Sequential point mutations in a 75-residue minibinder against an Hpt domain-containing protein

The most distinctive residue of this site is a histidine, exposed on a helix beside small residues that let a partner come close. The target is a bacterial Hpt domain-containing protein, and domains of this family typically relay phosphoryl groups through a histidine. Every structure and outcome below is a model's prediction, not a laboratory measurement.

Target sequence: MGTTLDEDITAREAQSTDRPVDLAHLARQTMGSRELEREVLHLFLRQTARVMPRFADPSADRVLLAHILLGSARGIGARQVAAAAERLEQVARVNPRAIERELDDLAEAIETTNSFIRTLVAA

Starting binder sequence: DDEDKYARFDLLFYLLIGDTEIERSERLIRKVIKNLDKEQKRKLRERVERYKRRYKDKRSQRILRRIEKILDEVE

A model of the two together, with the target as the first chain:
Amino acid sequence: MGTTLDEDITAREAQSTDRPVDLAHLARQTMGSRELEREVLHLFLRQTARVMPRFADPSADRVLLAHILLGSARGIGARQVAAAAERLEQVARVNPRAIERELDDLAEAIETTNSFIRTLVAA
Amino acid sequence: DDEDKYARFDLLFYLLIGDTEIERSERLIRKVIKNLDKEQKRKLRERVERYKRRYKDKRSQRILRRIEKILDEVE
């Protein structure tokens, strides 16, 4: 009874959120080179590990940090990270002290994305 | 597609600004820049100049100048 509608909604959501990294986009940006794909993905892992702790520094430029992550995420096709970084950048421009929720959202998106990336580069 | 090619610049630029694996990053930069046409290289140079005004720290400036040097070498 409600199962058919719930099934349709679930299927549509799965189609719209199938992977944390748009692999077709990444392949286009790296010109089909598997070696370059792995290198870019390793660089993203390193960047998130170095940038995310900097948000705790009270002297850090939180708008710039969010902008860096936004650009990198868009570049590799990590849409969830890009969306979260964009929201964080917007809030930080208005009130850089009020970013806790957006930073938590970004961290979750990064954790999900980086876990996926690690499975790709381990293969 | 112009959007895809600018995504490559964003990929290189922001990955390098945030953290750098210099040996591997320079190889990736060269591969991407070599695949840009003349108009795209001109736009990349314009973006590098804009970002030099935006990101004043010494690390960002060093990376931006490195990108410029590679552009000069490919031209």

The histidine is H67 of the target. Its helix also presents L64, I68, G71, S72, G75 and I76. A neighbouring helix offers an oily patch, V40, L43 and F44, flanked by acidic residues (E35, E39) and basic ones (R46, R50, R54). The starting binder is a small helical protein that the model cannot place reliably on this surface, so its contacts are unknown. Each design below is compared with the working design, meaning the best one so far.

The first design carries D19S, in the loop after the binder's first helix. The mutation replaces a negative charge with a small polar group; what D19 touches beforehand is unresolved. Predicted binding is evaluated for D19S, which neither helps nor hurts it. The modelled S19 makes only a slight contact with the target's L43, which fits the flat result. The starting binder remains the working design.

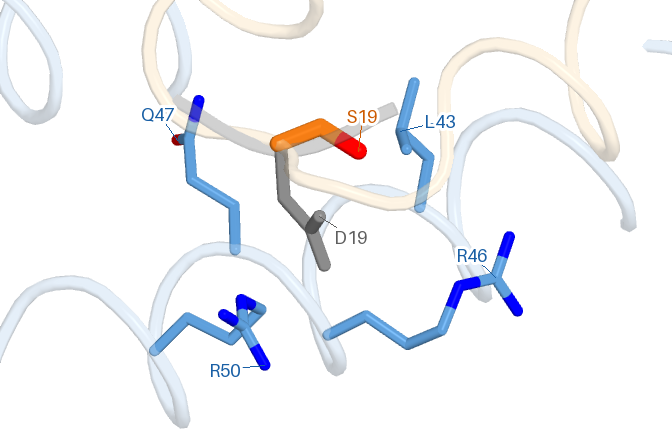
Close-up of D19S, with the old side chain in gray, the new one in orange and the target's L43, R46, Q47 and R50 in blue. Each close-up shows one of several predicted models, with close polar atoms joined by dashes; only those that persist from model to model count as bonds in the text.

The next design combines A7L+L28M, one mutation in helix 1 and one in helix 2. The first adds bulk, and the second exchanges one oily side chain for a more flexible one. Neither original residue has a dependable contact. Modelling suggests that, upon A7L+L28M, the binder retains its affinity for the target, no more and no less. The placement is still unreliable, so the contacts offer no explanation, and the working design is unchanged.

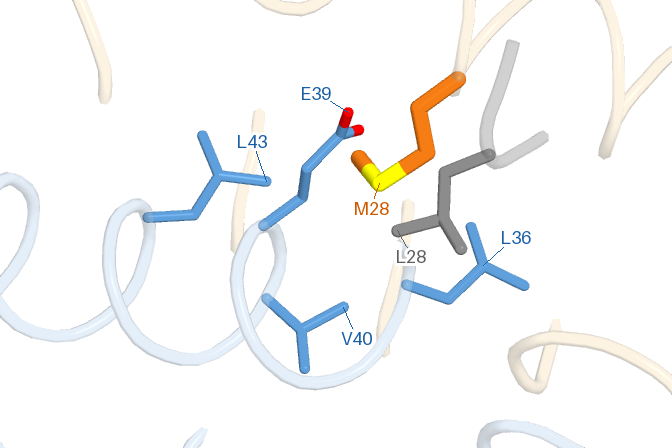
Close-up of L28M near the target's L36, E39, V40 and L43.

G18L+E21D changes the same loop twice. G18 gives up its flexibility for a large oily side chain, while E21 keeps its charge on a shorter one. Their earlier contacts are unknown. The model says G18L+E21D leaves the predicted interface with the target essentially as it was. No trustworthy contacts appear at either position, and the result stays unexplained. The starting binder is kept.

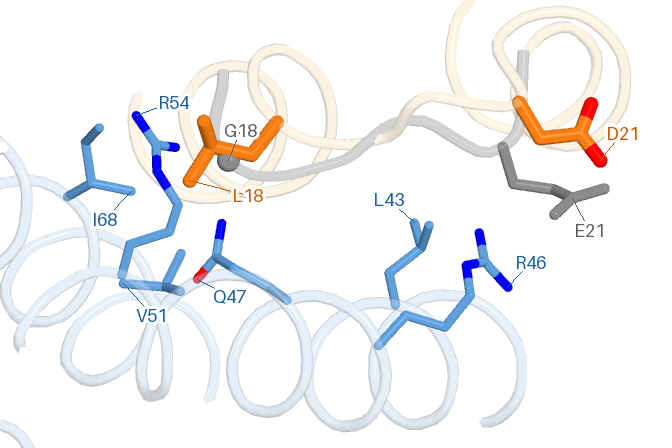
Close-up of G18L+E21D near the target's L43, R46, Q47, V51, R54 and I68.

L11F places an aromatic ring in helix 1, where a leucine of uncertain contacts sits before. Upon L11F, the complex with the target is predicted to form as readily as before. The ring does not bring a reliable placement with it, so nothing can be said about what F11 touches. The working design stays the same.

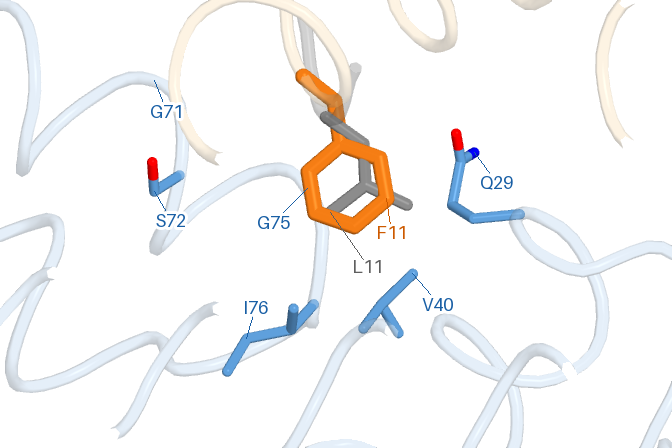
Close-up of L11F near the target's Q29, V40, G71, S72, G75 and I76.

A7S returns to helix 1 and exchanges a small nonpolar residue for a small polar one. The contacts of A7 are still unknown. Predicted binding is evaluated for A7S, which neither helps nor hurts it. The change is small and the placement remains uncertain, so no reason can be read from the contacts. The mutation is not carried forward.

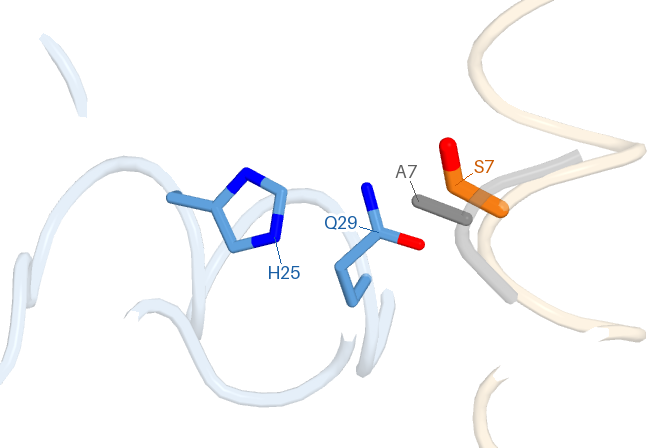
Close-up of A7S near the target's H25 and Q29.

R59H alters helix 4, replacing a long, positively charged side chain with a shorter one that is mostly neutral. R59 has no dependable contact beforehand. Modelling suggests that, upon R59H, the binder retains its affinity for the target at about the same level. H59 has no dependable contact either, and the starting binder is still the one to build on.

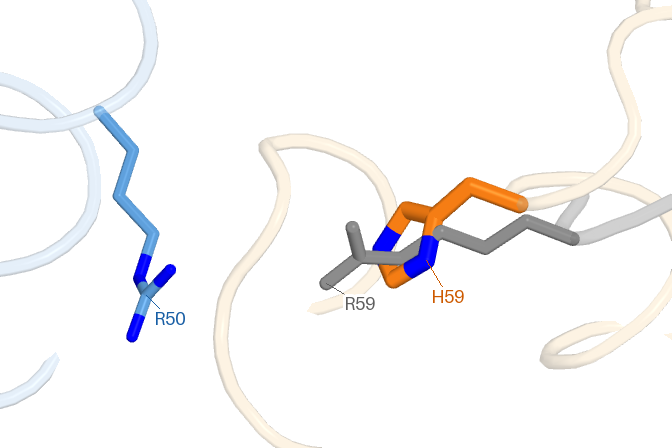
Close-up of R59H near the target's R50.

L11M revisits position 11 in helix 1, this time with a flexible, unbranched oily side chain. What L11 touches is unresolved. The model says L11M strengthens the predicted interface with the target. The binder now has a usable placement, in which M11 lies against the target's Q29, V40, G75 and I76. A slender side chain probably fits beside a glycine more easily than a bulky ring. L11M becomes the working design.

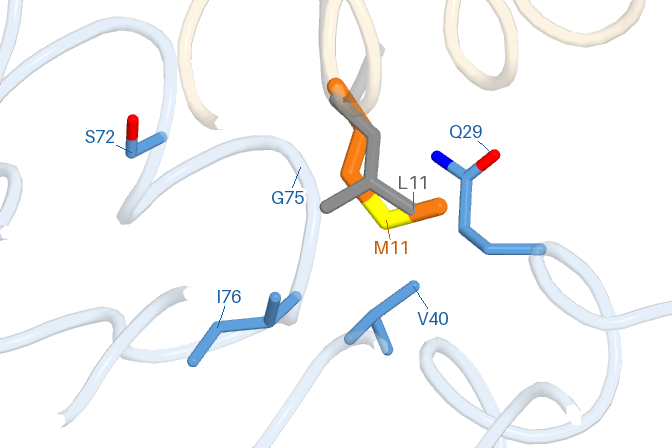
Close-up of L11M near the target's Q29, V40, S72, G75 and I76.

L15I moves a branch point within an oily side chain of helix 1. In the working design, L15 nestles against the target's V40, L43, F44 and S72. Upon L15I, the complex with the target is predicted to form less readily. The reliable placement disappears, so the new contacts cannot be listed. Isoleucine is equally oily, which suggests that shape matters here as well as greasiness. L15 is retained.

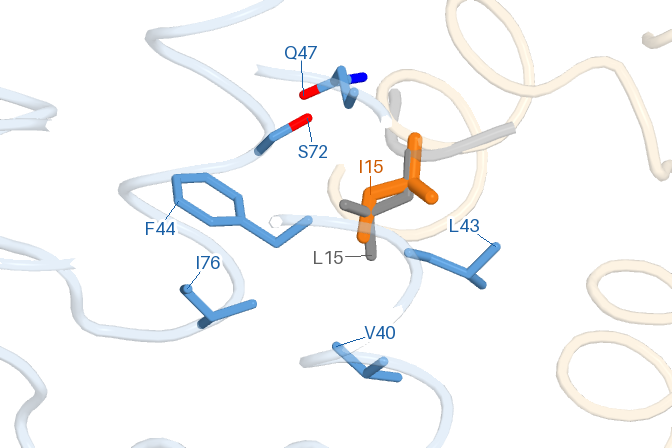
Close-up of L15I near the target's V40, L43, F44, Q47, S72 and I76.

A7T+D19W joins a helix 1 mutation to one in the loop. A7 only grazes the target's Q29, whereas D19 lies against L43 and forms salt bridges with R46 and R50. Predicted binding is evaluated for A7T+D19W, which hurts it. Neither new residue has a dependable contact. Tryptophan cannot replace the negative charge facing two arginines, a likely cause, although the pair is not separated. The working design keeps A7 and D19.

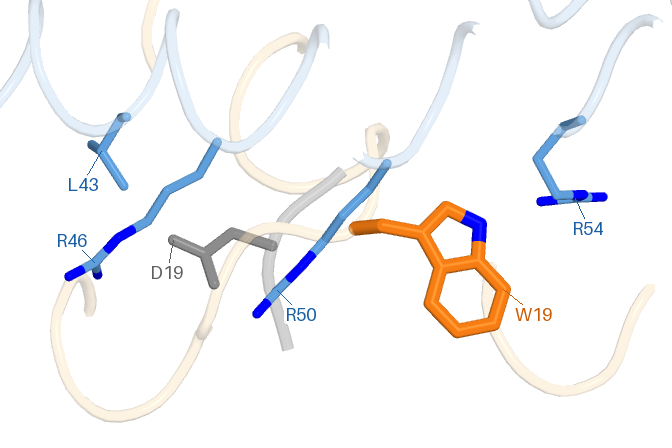
Close-up of D19W near the target's L43, R46, R50 and R54.

I17V trims one carbon from an oily loop residue that rests on the target's I68. Modelling suggests that, upon I17V, the binder retains its affinity for the target, with no clear difference. V17 still rests on I68, and the likely reason is that the two side chains are similar in shape and greasiness. The mutation is not carried forward.

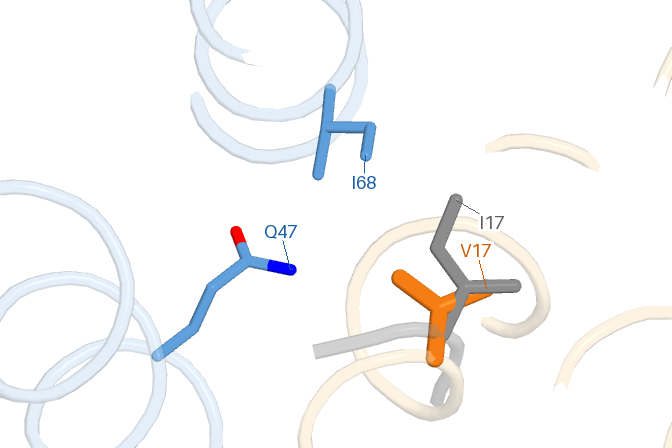
Close-up of I17V near the target's Q47 and I68.

R24D reverses a charge in helix 2. R24 sits close to the target's R46, positive facing positive. The model says R24D strengthens the predicted interface with the target. D24 makes no steady contact of its own, so the gain probably comes from removing a repulsion rather than from building a new bond. R24D joins L11M in the working design.

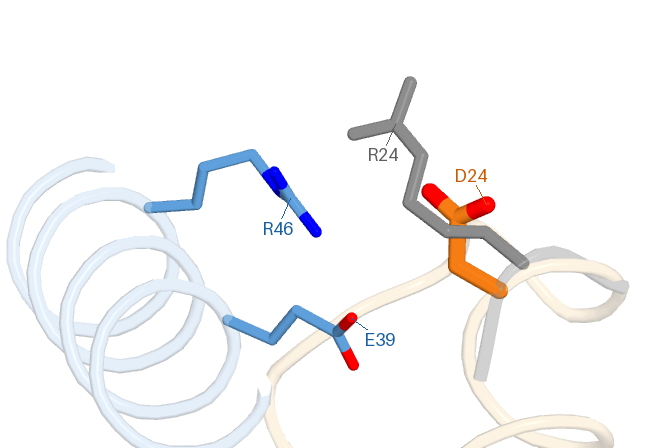
Close-up of R24D near the target's E39 and R46.

R8W+L15S changes two helix 1 residues. R8's side chain hydrogen-bonds to the backbone of the target's R28 and Q29, its backbone bonds to Q29, and it also lies against Q29 and M31. L15 fills the patch of V40, L43, F44 and S72, and its backbone bonds to S72. Upon R8W+L15S, the complex with the target is predicted to form far less readily. The dependable placement is lost. A small polar serine cannot fill an oily patch and tryptophan lacks arginine's charge, but the two effects cannot be told apart. Both original residues stay.

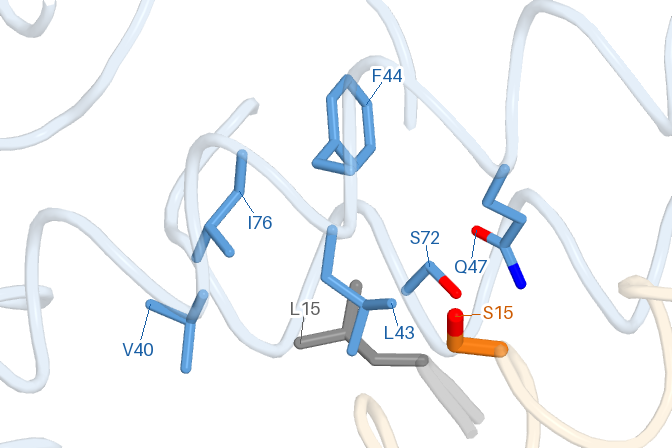
Close-up of L15S near the target's V40, L43, F44, Q47, S72 and I76.

D19P tests the loop acid alone, putting a rigid, uncharged residue where D19 forms salt bridges with the target's R46 and R50. Predicted binding is evaluated for D19P, which hurts it badly. P19 has no reliable contacts. The likely reason is the lost negative charge, though proline's rigidity may contribute. D19 is kept.

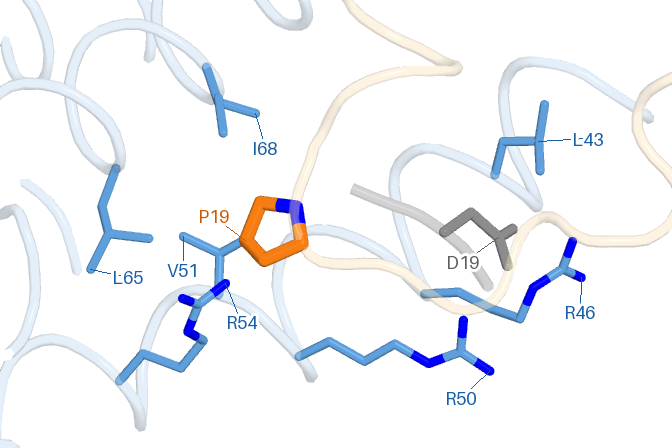
Close-up of D19P, the variant laid onto the earlier design's pose, near the target's L43, R46, R50, V51, R54, L65 and I68.

K31I+R59E changes helix 2 and helix 4 together. K31 forms a salt bridge with the target's E39, while R59 has no steady contact. Modelling suggests that, upon K31I+R59E, the binder gains a great deal of affinity for the target. I31 only skims M31 and L36, but E59 forms a salt bridge with the target's R54. Elsewhere, L16 now lies against L43, and the backbones of I17 and G18 bond to R50. Opposite charges meeting at E59 offer a plausible reason, yet the pair is never split. Both mutations enter the working design.

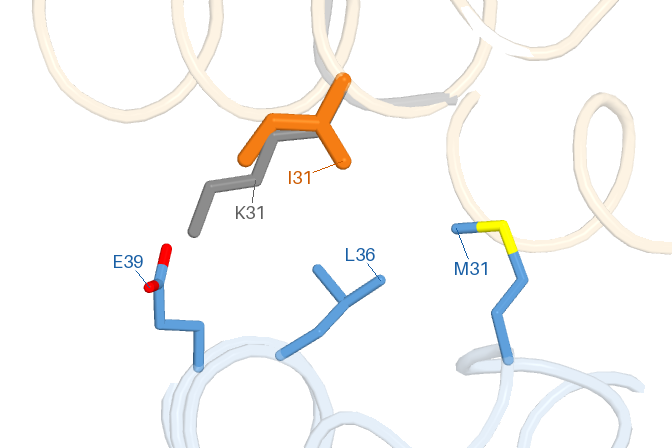
Close-up of K31I near the target's M31, L36 and E39.

L15I+N35L tries isoleucine at position 15 again, together with a new oily residue in helix 2. L15 has the same contacts as before, including its backbone bond to S72, and N35 touches nothing steadily. The model says L15I+N35L greatly weakens the predicted interface with the target. L35 gains contact with M31, but I15 loses F44 and the bond to S72. The binder's R54 also loses its hydrogen bond to H67. The poorer fit of isoleucine is a likely contributor, with L35's share unknown. The working design stands.

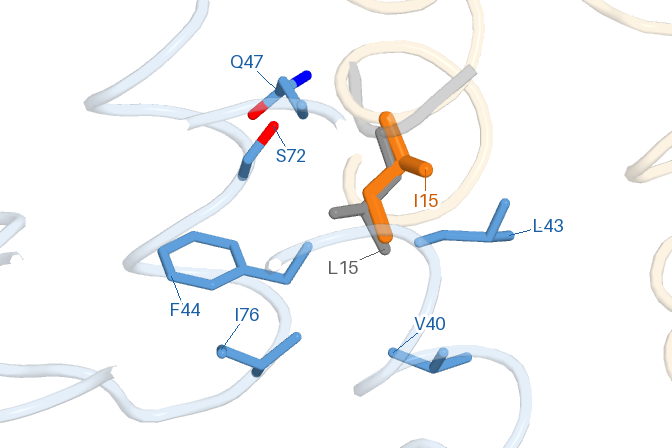
Close-up of L15I near the target's V40, L43, F44, Q47, S72 and I76.

T20A removes a small polar group from the loop, at a residue with no steady contact with the target. Upon T20A, the complex with the target is predicted to form far less readily. A20 merely brushes R50. Contacts elsewhere disappear: I17's backbone bond to R50, the binder's R54 bond to H67, and D57's contact with L64. Nothing at position 20 itself explains so large a drop. T20 is kept.

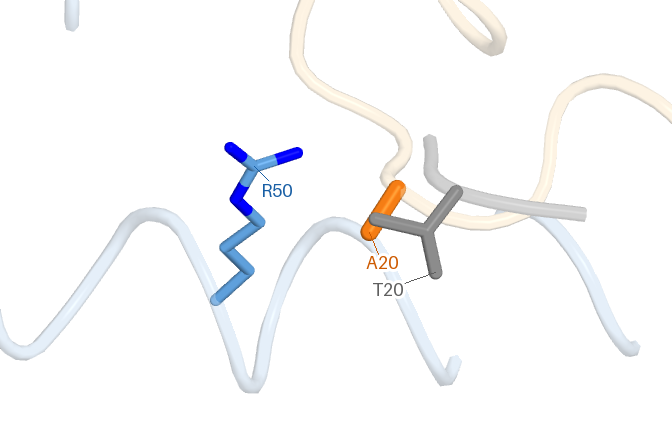
Close-up of T20A near the target's R50.

L28R puts a long positive side chain in helix 2, where L28 lies against the target's E39. Predicted binding is evaluated for L28R, which hurts it severely. R28 does form a salt bridge with E39 and also reaches H42 and L43. However, L16 loses L43, and the backbones of I17 and G18 lose R50. The larger side chain may disturb its surroundings, so that one new charge pair does not repay the losses. The mutation is dropped.

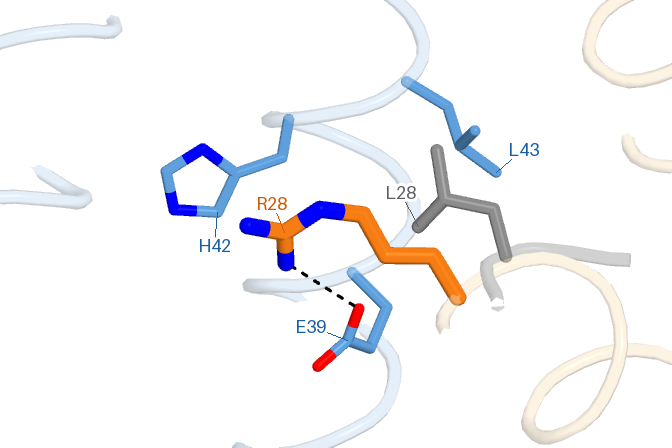
Close-up of L28R, the old binder laid onto the new pose, near the target's E39, H42 and L43.

The best design overall therefore carries L11M+R24D+K31I+R59E, and it is predicted to be far better than the starting binder, with a confidently modelled interface.

Best binder sequence: DDEDKYARFDMLFYLLIGDTEIEDSERLIRIVIKNLDKEQKRKLRERVERYKRRYKDKESQRILRRIEKILDEVE

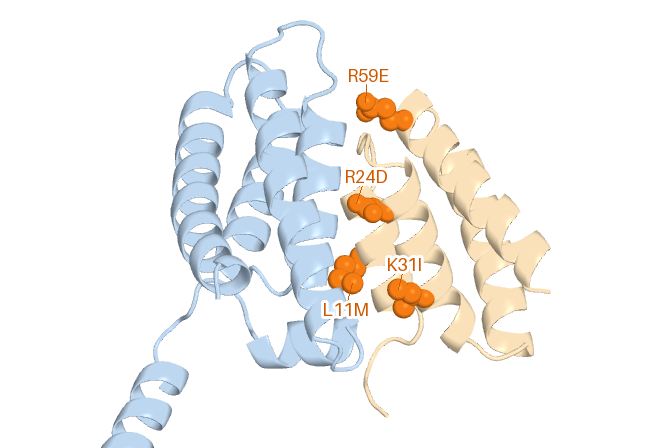
The whole complex, with the target in pale blue, the binder in pale orange and the side chains that differ from the start as orange spheres.

For this target, the predictions favor a first helix that lies close along the H67 helix. Position 15 wants leucine against V40, L43, F44 and S72; isoleucine does worse alone, and serine fails in a pair. Position 11 favors slender methionine near G75 and I76, position 17 accepts either isoleucine or valine against I68, and Y14 lies against H67, G71 and S72, though it is never varied. Position 19 wants an acid facing R46 and R50. Losing it costs nothing in the unplaced starting binder, but proline is very costly once the interface forms. R8, which holds the backbone of R28 and Q29, is worth keeping, although it is tested only alongside L15S. Around the rim, charges should be opposite: R27 pairs with E35 and E39, and E59 with the target's R54, while a positive residue at 24 is best avoided near R46. The benefit of E59 remains tied to K31I. Finally, T20 and L28 are best left alone in the placed design, since a lost loop contact can outweigh a new salt bridge.